# Designing an antibody Fv against a SWIM-type domain protein

The target was a SWIM-type domain-containing protein from Thermoprotei, possibly just one domain of it. Its site centred on a loop rich in arginine and lysine, together with the flanking strands and a nearby helix.

Target sequence: MPRSALTHAMSEARHNREAMNRIISKAAWLILDGRVIRISDIMYYVMGRKNRHIVRVDGGKLVCTCEGFKERGICSHVVAVSTVMWLSSGYEYLDEWVRARVERELKLLGRQPIR

Starting Fv: VH: EVQLVESGGGLVQPGGSLRLSCAASGFTFSKFDMNWVRQAPGKGLEWVGEITSEIGDLTTHYAESVKGRFTISRDDSKNSLYLQMNSLKTEDTAVYYCAREYDVGPGGGSPTYLMDPWGQGTTVTVSS VL: DIVMTQTPLSLSVTPGQPASISCKSSQSLTENLGFSSLNWVLQKPGQSPQRLIYEASFRDSGVPDRFSGSGSGTDFTLKISRVEAEDVGVYYCMQDGKYWTFGQGTKLEIK

The predicted pose of the binder on its target:
């Protein structure tokens, strides 16, 4: 399970609860608004508001082309893609507490088809 | 049909204040970042500032010429965008437009993307 | 901080003849996936601005196909294949990749 790549970044984000909550909320929004597009088992296309991003599996971990990921090792795009991969295939790239929070957010906002 | 209607313009003295409003209809206002643009008489278009949607954290950014004097806000429950203008100068005399930000997401190909209108504008005159 | 420079600033064209407007940006407007945050906006006399072209080359709905946009990176062009009387007004290029920046405008007139 390629969890360890995100564990450090998620530990850092835990010290800033507001920042992590915003990442989770944005990830849920990306999923529900149909902005996460599967290209392959290892590559996803994510449409932000103003920019488009590639999220891919690289060396057993999720990476994103966005500046936020380059700076912090985590972003709403990888959280969204990891959630979609978990829901569709059972692959888990997130800490369980992050996954649980995203799933809770999706339930509160209503579920949209991931495809 | 997407519509944006500006209001609140008028004549004001230098140093005064004025609050502009922009009423939106025909689209899900809360999903979009919004901009203010102005045009001085006989001049070109000048960007004034933006406010992002709630998912963009409601952040604001301003042109240097208005920073510290103008404040952009929005009320998604009223589909309304606002521009509070303080410490007005004669060079702030212009027609003020509100405009919707283009979204690159899947809604970009929807019927609401067929036209991305600007409002009619509201005139602000700063003069003694 | 992105500066947009239009040339020419004024055009006088005989109806039926082509017109071309250049827009240069101080920074690339083209992202890694090849999309360009460059728009063309027309303001007809006495009217509000209206978007003609978005993402450098896509016509907005209702825009006649005699209008075309092209370019990438820092160099962009708006072409009108055959100018008509209704095309008079001021044309602006505008970047929307990092906030908004307008060019100076190009005034199109009919001879």

All structures and binding effects described here were predicted by computation, and none was measured. Numbering runs sequentially along each chain rather than following an antibody scheme. Each candidate was made from, and compared with, the best design so far, called the reference.

## The heavy-chain loops and the target's basic loop

The first candidate combined heavy-chain D57E/V104D with light-chain E55W. Asp57 had formed salt bridges with target Arg22 and Lys26, and Glu55 with Arg52. Val104 had made a backbone-to-backbone hydrogen bond with target Arg49 while resting against Lys50, Asn51 and Arg52. Predicted binding was greatly reduced, and no reliable pose emerged. Tryptophan could not keep the salt bridge, and aspartate may have been poorly suited to a packing position, even among basic residues.

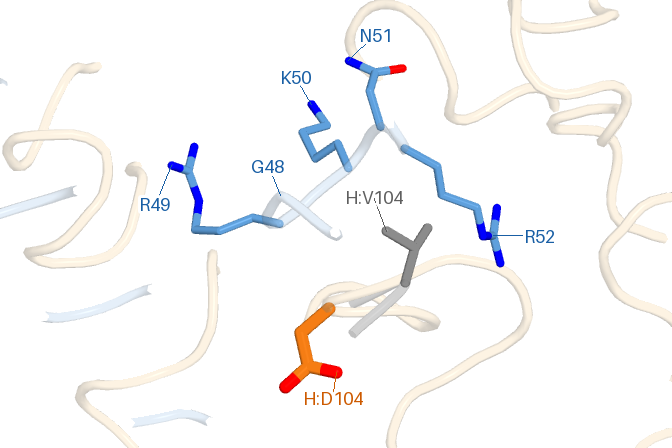
Heavy-chain V104D overlaid on the reference pose, with the old side chain gray, the new one orange and target Gly48 through Arg52 blue. Only one of the repeated predictions is pictured each time, with dashes for its possible hydrogen bonds; the text follows the consensus of the predictions, so the two can differ.

Next came heavy-chain K31R/D57R/Y102D/V104D. Lys31 had paired with target Asp33, and Asp57 with Arg22 and Lys26. Tyr102 had grazed target Arg49 and Arg52, while Val104 lay along the basic loop. This was a much poorer predicted binder, without a dependable pose. Arginine at 57 probably faced like charges, and V104D was again a suspect, though never tested alone.

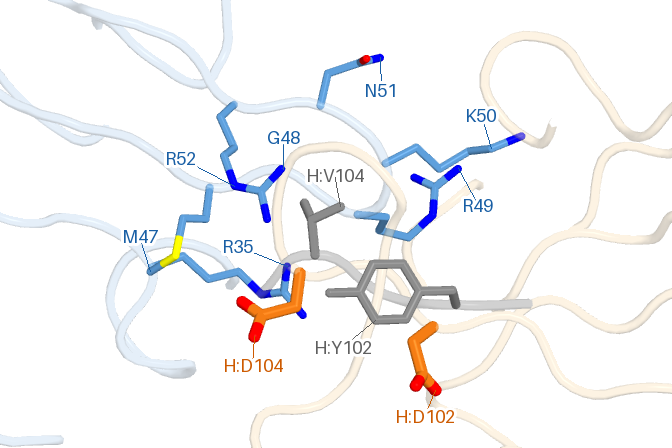
Heavy-chain Y102D/V104D overlaid on the reference pose near target Arg35 and Met47 through Arg52.

Heavy-chain T52I/G56H with light-chain Y99H changed residues at the fringe: Thr52 and Gly56 had brushed target Arg49, and Tyr99 had brushed Lys50. The set was predicted to be harmful, and the complex could not be placed with confidence. Extra bulk may have crowded target Arg49, but such faint contacts explained little.

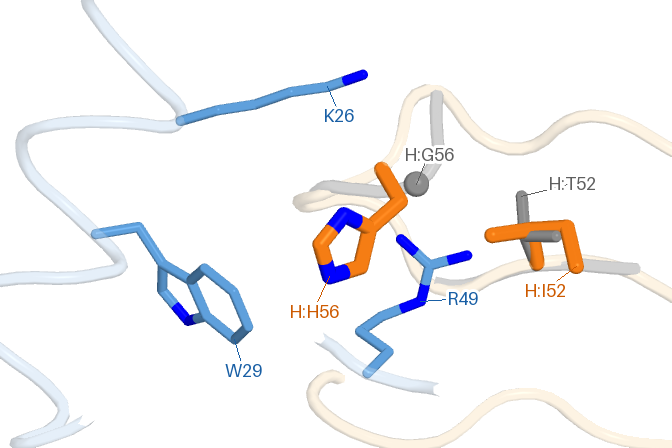
Heavy-chain T52I/G56H superimposed on the reference pose beside target Lys26, Trp29 and Arg49.

Another candidate joined heavy-chain Y102L/V104I/G105S to light-chain L33G. Tyr102 and Val104 had met the basic loop, Gly105 had skimmed target Arg35, Met47 and Gly48, and Leu33 had leaned on target Tyr45, Arg52 and Ile54. Predicted binding was sharply reduced, leaving no trustworthy pose. Removing the leucine side chain plausibly cost nonpolar packing, and serine may have fitted badly where glycine had been.

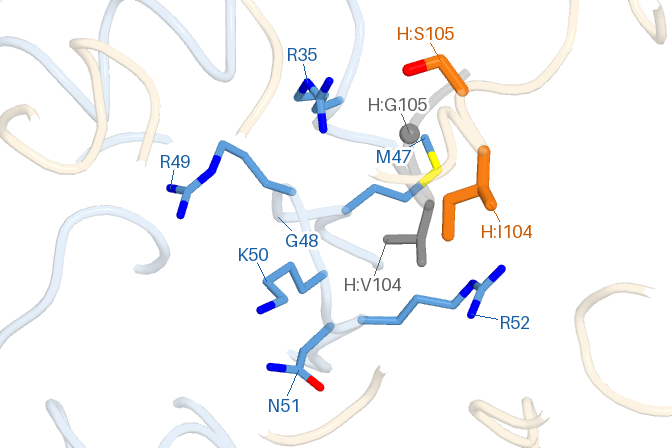
Heavy-chain V104I/G105S overlaid on the reference pose near target Arg35 and Met47 through Arg52.

Heavy-chain V104I/M115E/D116M altered the loop-binding valine and two CDR-H3 residues with no persistent target contact. Predicted binding was improved, and this became the reference. Ile104 kept the valine's contacts, including the backbone hydrogen bond, and also reached target Met47. Heavy-chain Ser53 gained a hydrogen bond to target Arg49, and light-chain Asp96 settled against Lys50. Meanwhile, heavy-chain Asp57 lost its bridge to target Lys26, and heavy-chain Pro106 its packing against Arg35. Isoleucine's extra carbon likely filled space usefully, although the other substitutions could have contributed.

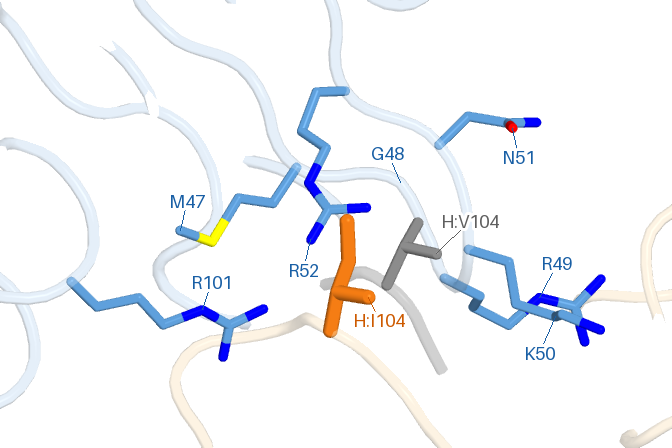
Heavy-chain V104I beside target Met47 through Arg52, with the old binder overlaid on the new pose.

## CDR-H3 and its neighbours

In heavy-chain I104V/G105P/T112V, Ile104 had covered target Met47 and the basic loop, Gly105 had lightly touched Arg35, Met47 and Gly48, and Thr112 had no stable partner. The combination was predicted to be very harmful and gave no convincing pose. Since valine had worked in the starting model, proline was the likelier culprit, as it forbids many backbone angles open to glycine.

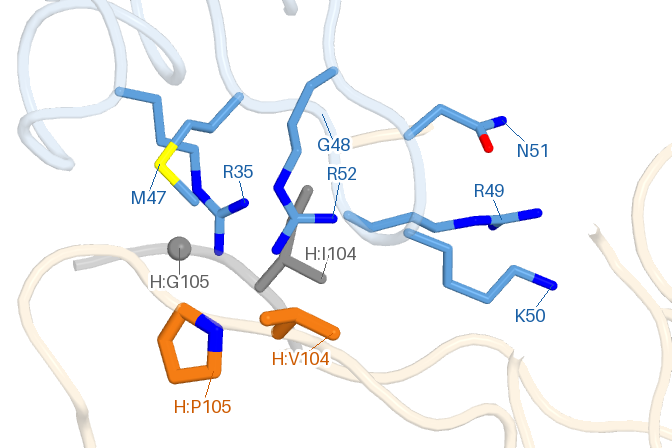
Heavy-chain I104V/G105P with target Arg35 and Met47 through Arg52.

Heavy-chain G56Q/E101Y/L114W followed. Gly56 had grazed target Arg49, Glu101 had lain against Lys50 in a salt bridge, and Leu114 had made no lasting contact. The result was a far poorer predicted binder whose placement was uncertain. Losing a charge partner for target Lys50 was a plausible cause, perhaps compounded by two bulky aromatics.

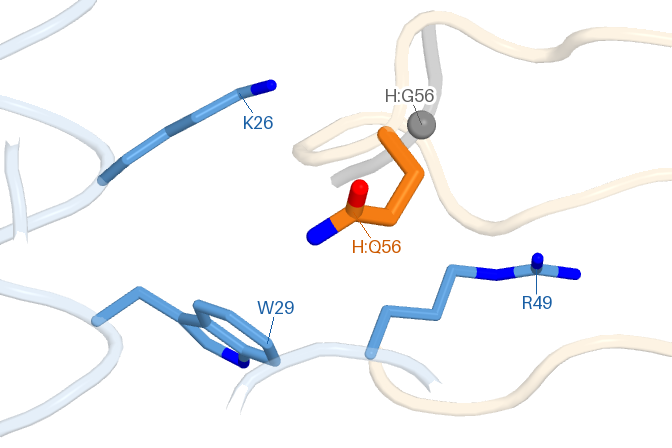
Heavy-chain G56Q near target Lys26, Trp29 and Arg49.

Heavy-chain S53H/P106N/L114R came with light-chain F35V. Ser53 had hydrogen-bonded to target Arg49, Pro106 had rested on Gly34 and Phe35 on Arg52, while Leu114 had no regular partner. Predicted binding was reduced. His53 kept the hydrogen bond and packed against target Arg49, but heavy-chain Ile55 lost its contact there. Asn106 only brushed target Met47, Val35 scarcely reached target Arg52, and Arg114 put a positive charge near that same arginine. Thinner packing and repulsion probably both mattered.

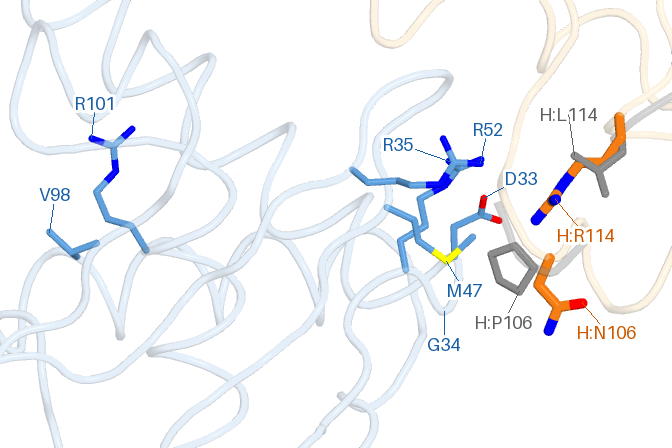
Heavy-chain P106N/L114R with target Gly34, Arg35, Met47 and Arg52.

Heavy-chain G107P replaced a glycine that had no consistent target contact. This substitution was predicted to be helpful and was carried forward. Pro107 nestled against target Ile37 and Met47, heavy-chain Pro106 regained target Arg35, and light-chain Leu33 picked up target His53. The ring likely suited this nonpolar strand surface and may also have stiffened the loop.

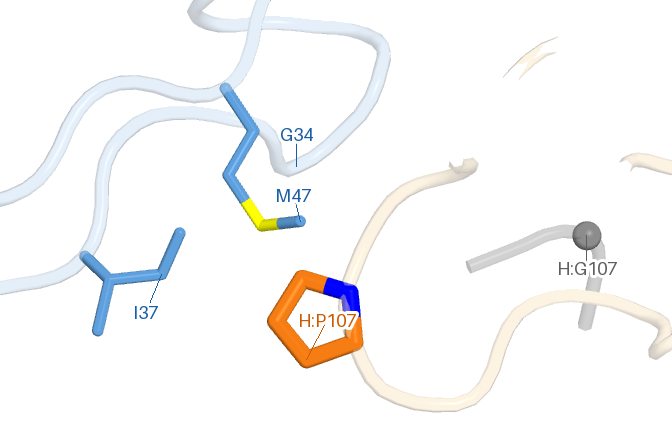
Heavy-chain G107P near target Gly34, Ile37 and Met47, with the old binder overlaid on the new pose.

## CDR-L1 and CDR-H3 along the target's strands

Heavy-chain I55V/P106W was combined with light-chain L33Y/E55V. Ile55 had contacted target Trp29, and Pro106 had contacted Arg35. Leu33 had spanned target Arg52, His53 and Ile54, with Glu55 bridging to Arg52. Predicted binding was greatly reduced, and no pose was credible. The lost acid and the larger rings were both reasonable explanations.

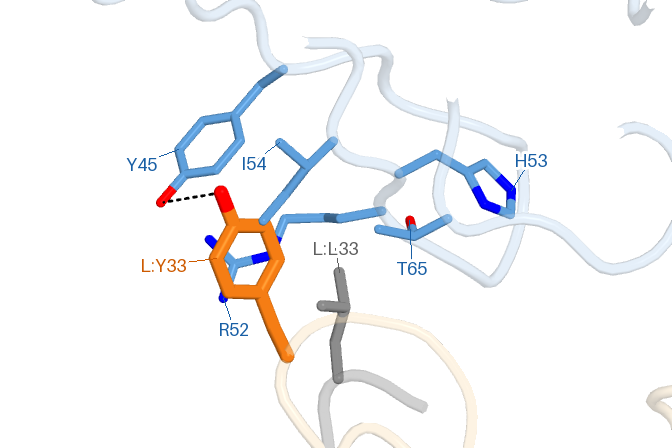
Light-chain L33Y among target Tyr45, Arg52, His53, Ile54 and Thr65.

Heavy-chain D33E/Y102F/D103E accompanied light-chain L33K. On the heavy chain, Asp33 had paired with target Arg49, Tyr102 had lain against Lys50, and Asp103 had bridged to Arg35 while touching Arg49. Light-chain Leu33 had covered target Arg52 through Ile54. This candidate was far inferior by the score and lacked a reliable pose. Lysine was probably repelled by target Arg52, and the longer acids may have spoiled salt-bridge geometry.

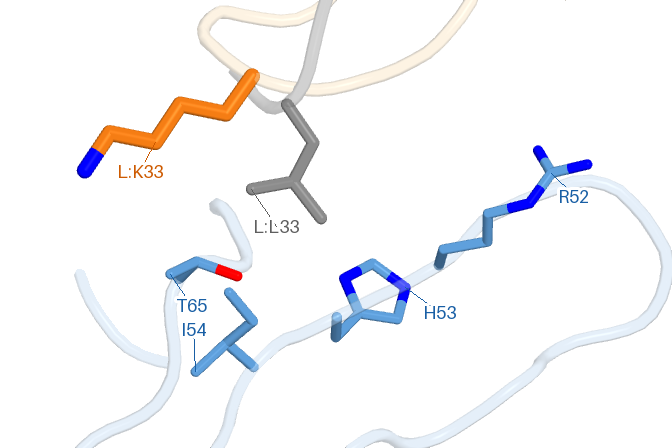
Light-chain L33K overlaid on the reference pose beside target Arg52, His53, Ile54 and Thr65.

The next candidate carried heavy-chain S53T/P107T and light-chain L33Y/D96E. Ser53 had bonded to target Arg49, Pro107 had covered Ile37 and Met47, and Leu33 had covered Arg52 through Ile54. Asp96 had held target Lys50 through packing, a salt bridge and a backbone hydrogen bond. Together the substitutions were predicted to be strongly harmful. Thr53 kept its bond, but Thr107 made no sustained contact, Tyr33 shifted to target Tyr45 and Ile54, and Glu96 lost the backbone bond. Heavy-chain Ile104 also lost target Gly48, and light-chain Asn32 its bond to Thr65. These losses probably added up.

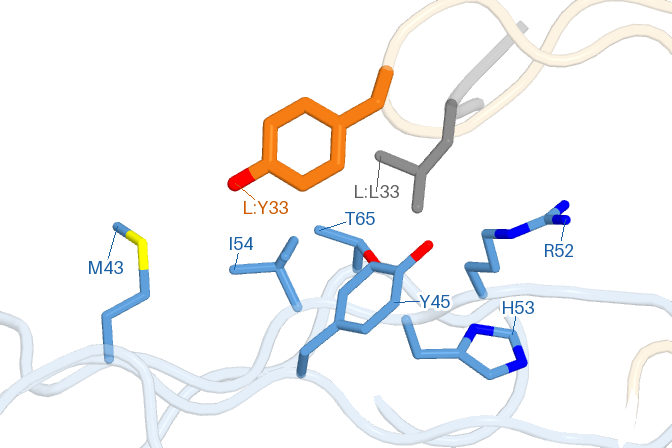
Light-chain L33Y with target Tyr45, Arg52, His53, Ile54 and Thr65.

Heavy-chain I104V/G105P/P107G returned to CDR-H3. Ile104 had lain along target Met47 and the basic loop, Gly105 had skimmed Arg35, Met47 and Arg49, and Pro107 had sat on Ile37 and Met47. It was a much poorer predicted binder, with no dependable pose. Both reversions presumably gave up packing, and proline at 105 may again have distorted the loop.

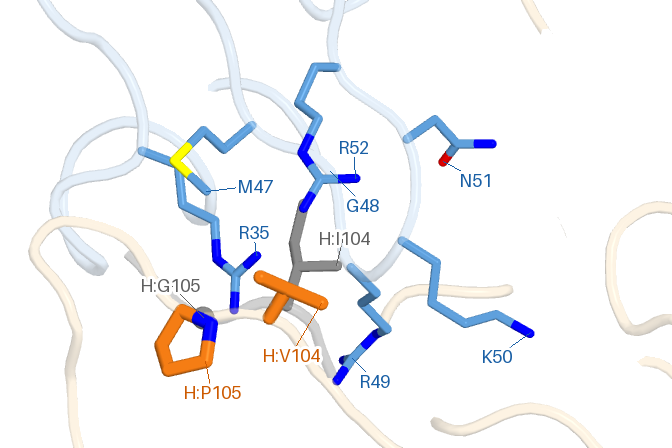
Heavy-chain I104V/G105P beside target Arg35 and Met47 through Arg52.

## The rim of the interface

Light-chain N32S shortened a residue that had hydrogen-bonded to target Glu67 and the backbone of Thr65. Predicted binding was essentially unchanged, and the reference kept asparagine. Ser32 retained only the Thr65 bond, suggesting that the Glu67 contact contributed little.

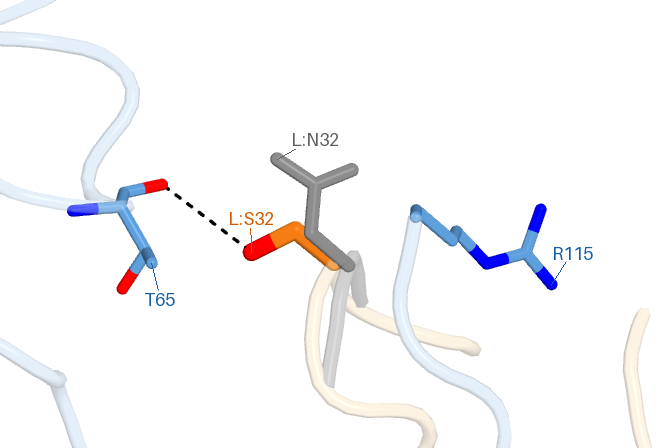
Light-chain N32S near target Thr65 and Arg115, with the old binder overlaid on the new pose.

Heavy-chain G56D/G109A/T112E was paired with light-chain F58N. Gly56 had just reached target Arg49, and the others had no steady partners. The candidate was a better predicted binder and became the reference. Asp56 formed salt bridges with target Lys26 and Arg49. Heavy-chain Lys31 gained a backbone hydrogen bond to target Arg49, while heavy-chain Ile104 lost contact with Gly48. An acid between two basic residues was the most direct explanation, though G56D was not tested alone.

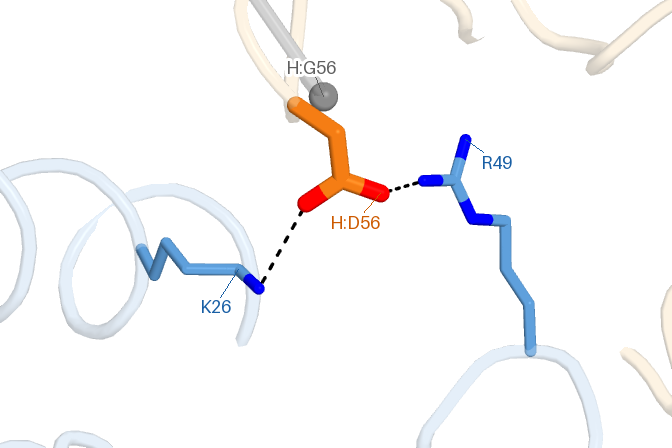
Heavy-chain G56D with target Lys26 and Arg49.

## The whole interface

That candidate was the best overall, and a far better predicted binder than the start. It carried heavy-chain G56D/V104I/G107P/G109A/T112E/M115E/D116M and light-chain F58N.

Final Fv: VH: EVQLVESGGGLVQPGGSLRLSCAASGFTFSKFDMNWVRQAPGKGLEWVGEITSEIDDLTTHYAESVKGRFTISRDDSKNSLYLQMNSLKTEDTAVYYCAREYDIGPPGASPEYLEMPWGQGTTVTVSS VL: DIVMTQTPLSLSVTPGQPASISCKSSQSLTENLGFSSLNWVLQKPGQSPQRLIYEASNRDSGVPDRFSGSGSGTDFTLKISRVEAEDVGVYYCMQDGKYWTFGQGTKLEIK

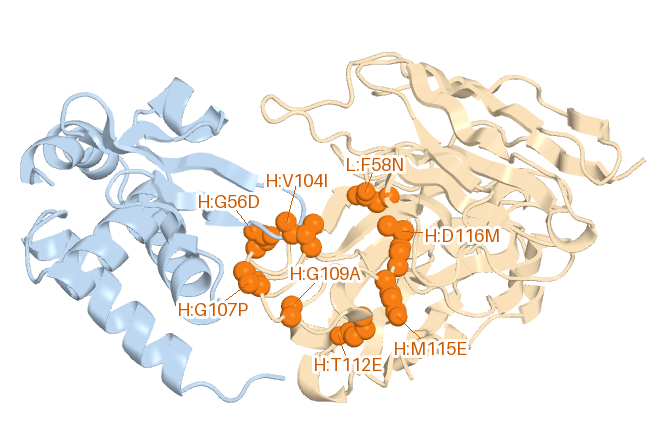
The final complex, with the target pale blue, the binder pale orange and side chains that differ from the start as orange spheres.

The predictions favored acids facing the target's basic residues: heavy-chain Asp33 at Arg49, Asp56 at Lys26 and Arg49, Glu101 at Lys50 and Asp103 at Arg35, plus light-chain Glu55 at Arg52 and Asp96 at Lys50. They also favored nonpolar packing, with heavy-chain Ile104 along the basic loop and bonded to its backbone, Pro107 over target Ile37 and Met47, Pro106 by Arg35 and Ile55 on Trp29. Light-chain Leu33 and Phe35 covered target Arg52, while light-chain position 32 accepted either asparagine or serine.

The disfavored candidates put positive charge near the basic site, removed or lengthened paired acids, placed aspartate at heavy-chain 104, or replaced heavy-chain Gly105 or light-chain Leu33. Each of those changes came with others, so the predictions argued for avoiding them without establishing the cost of any one alone.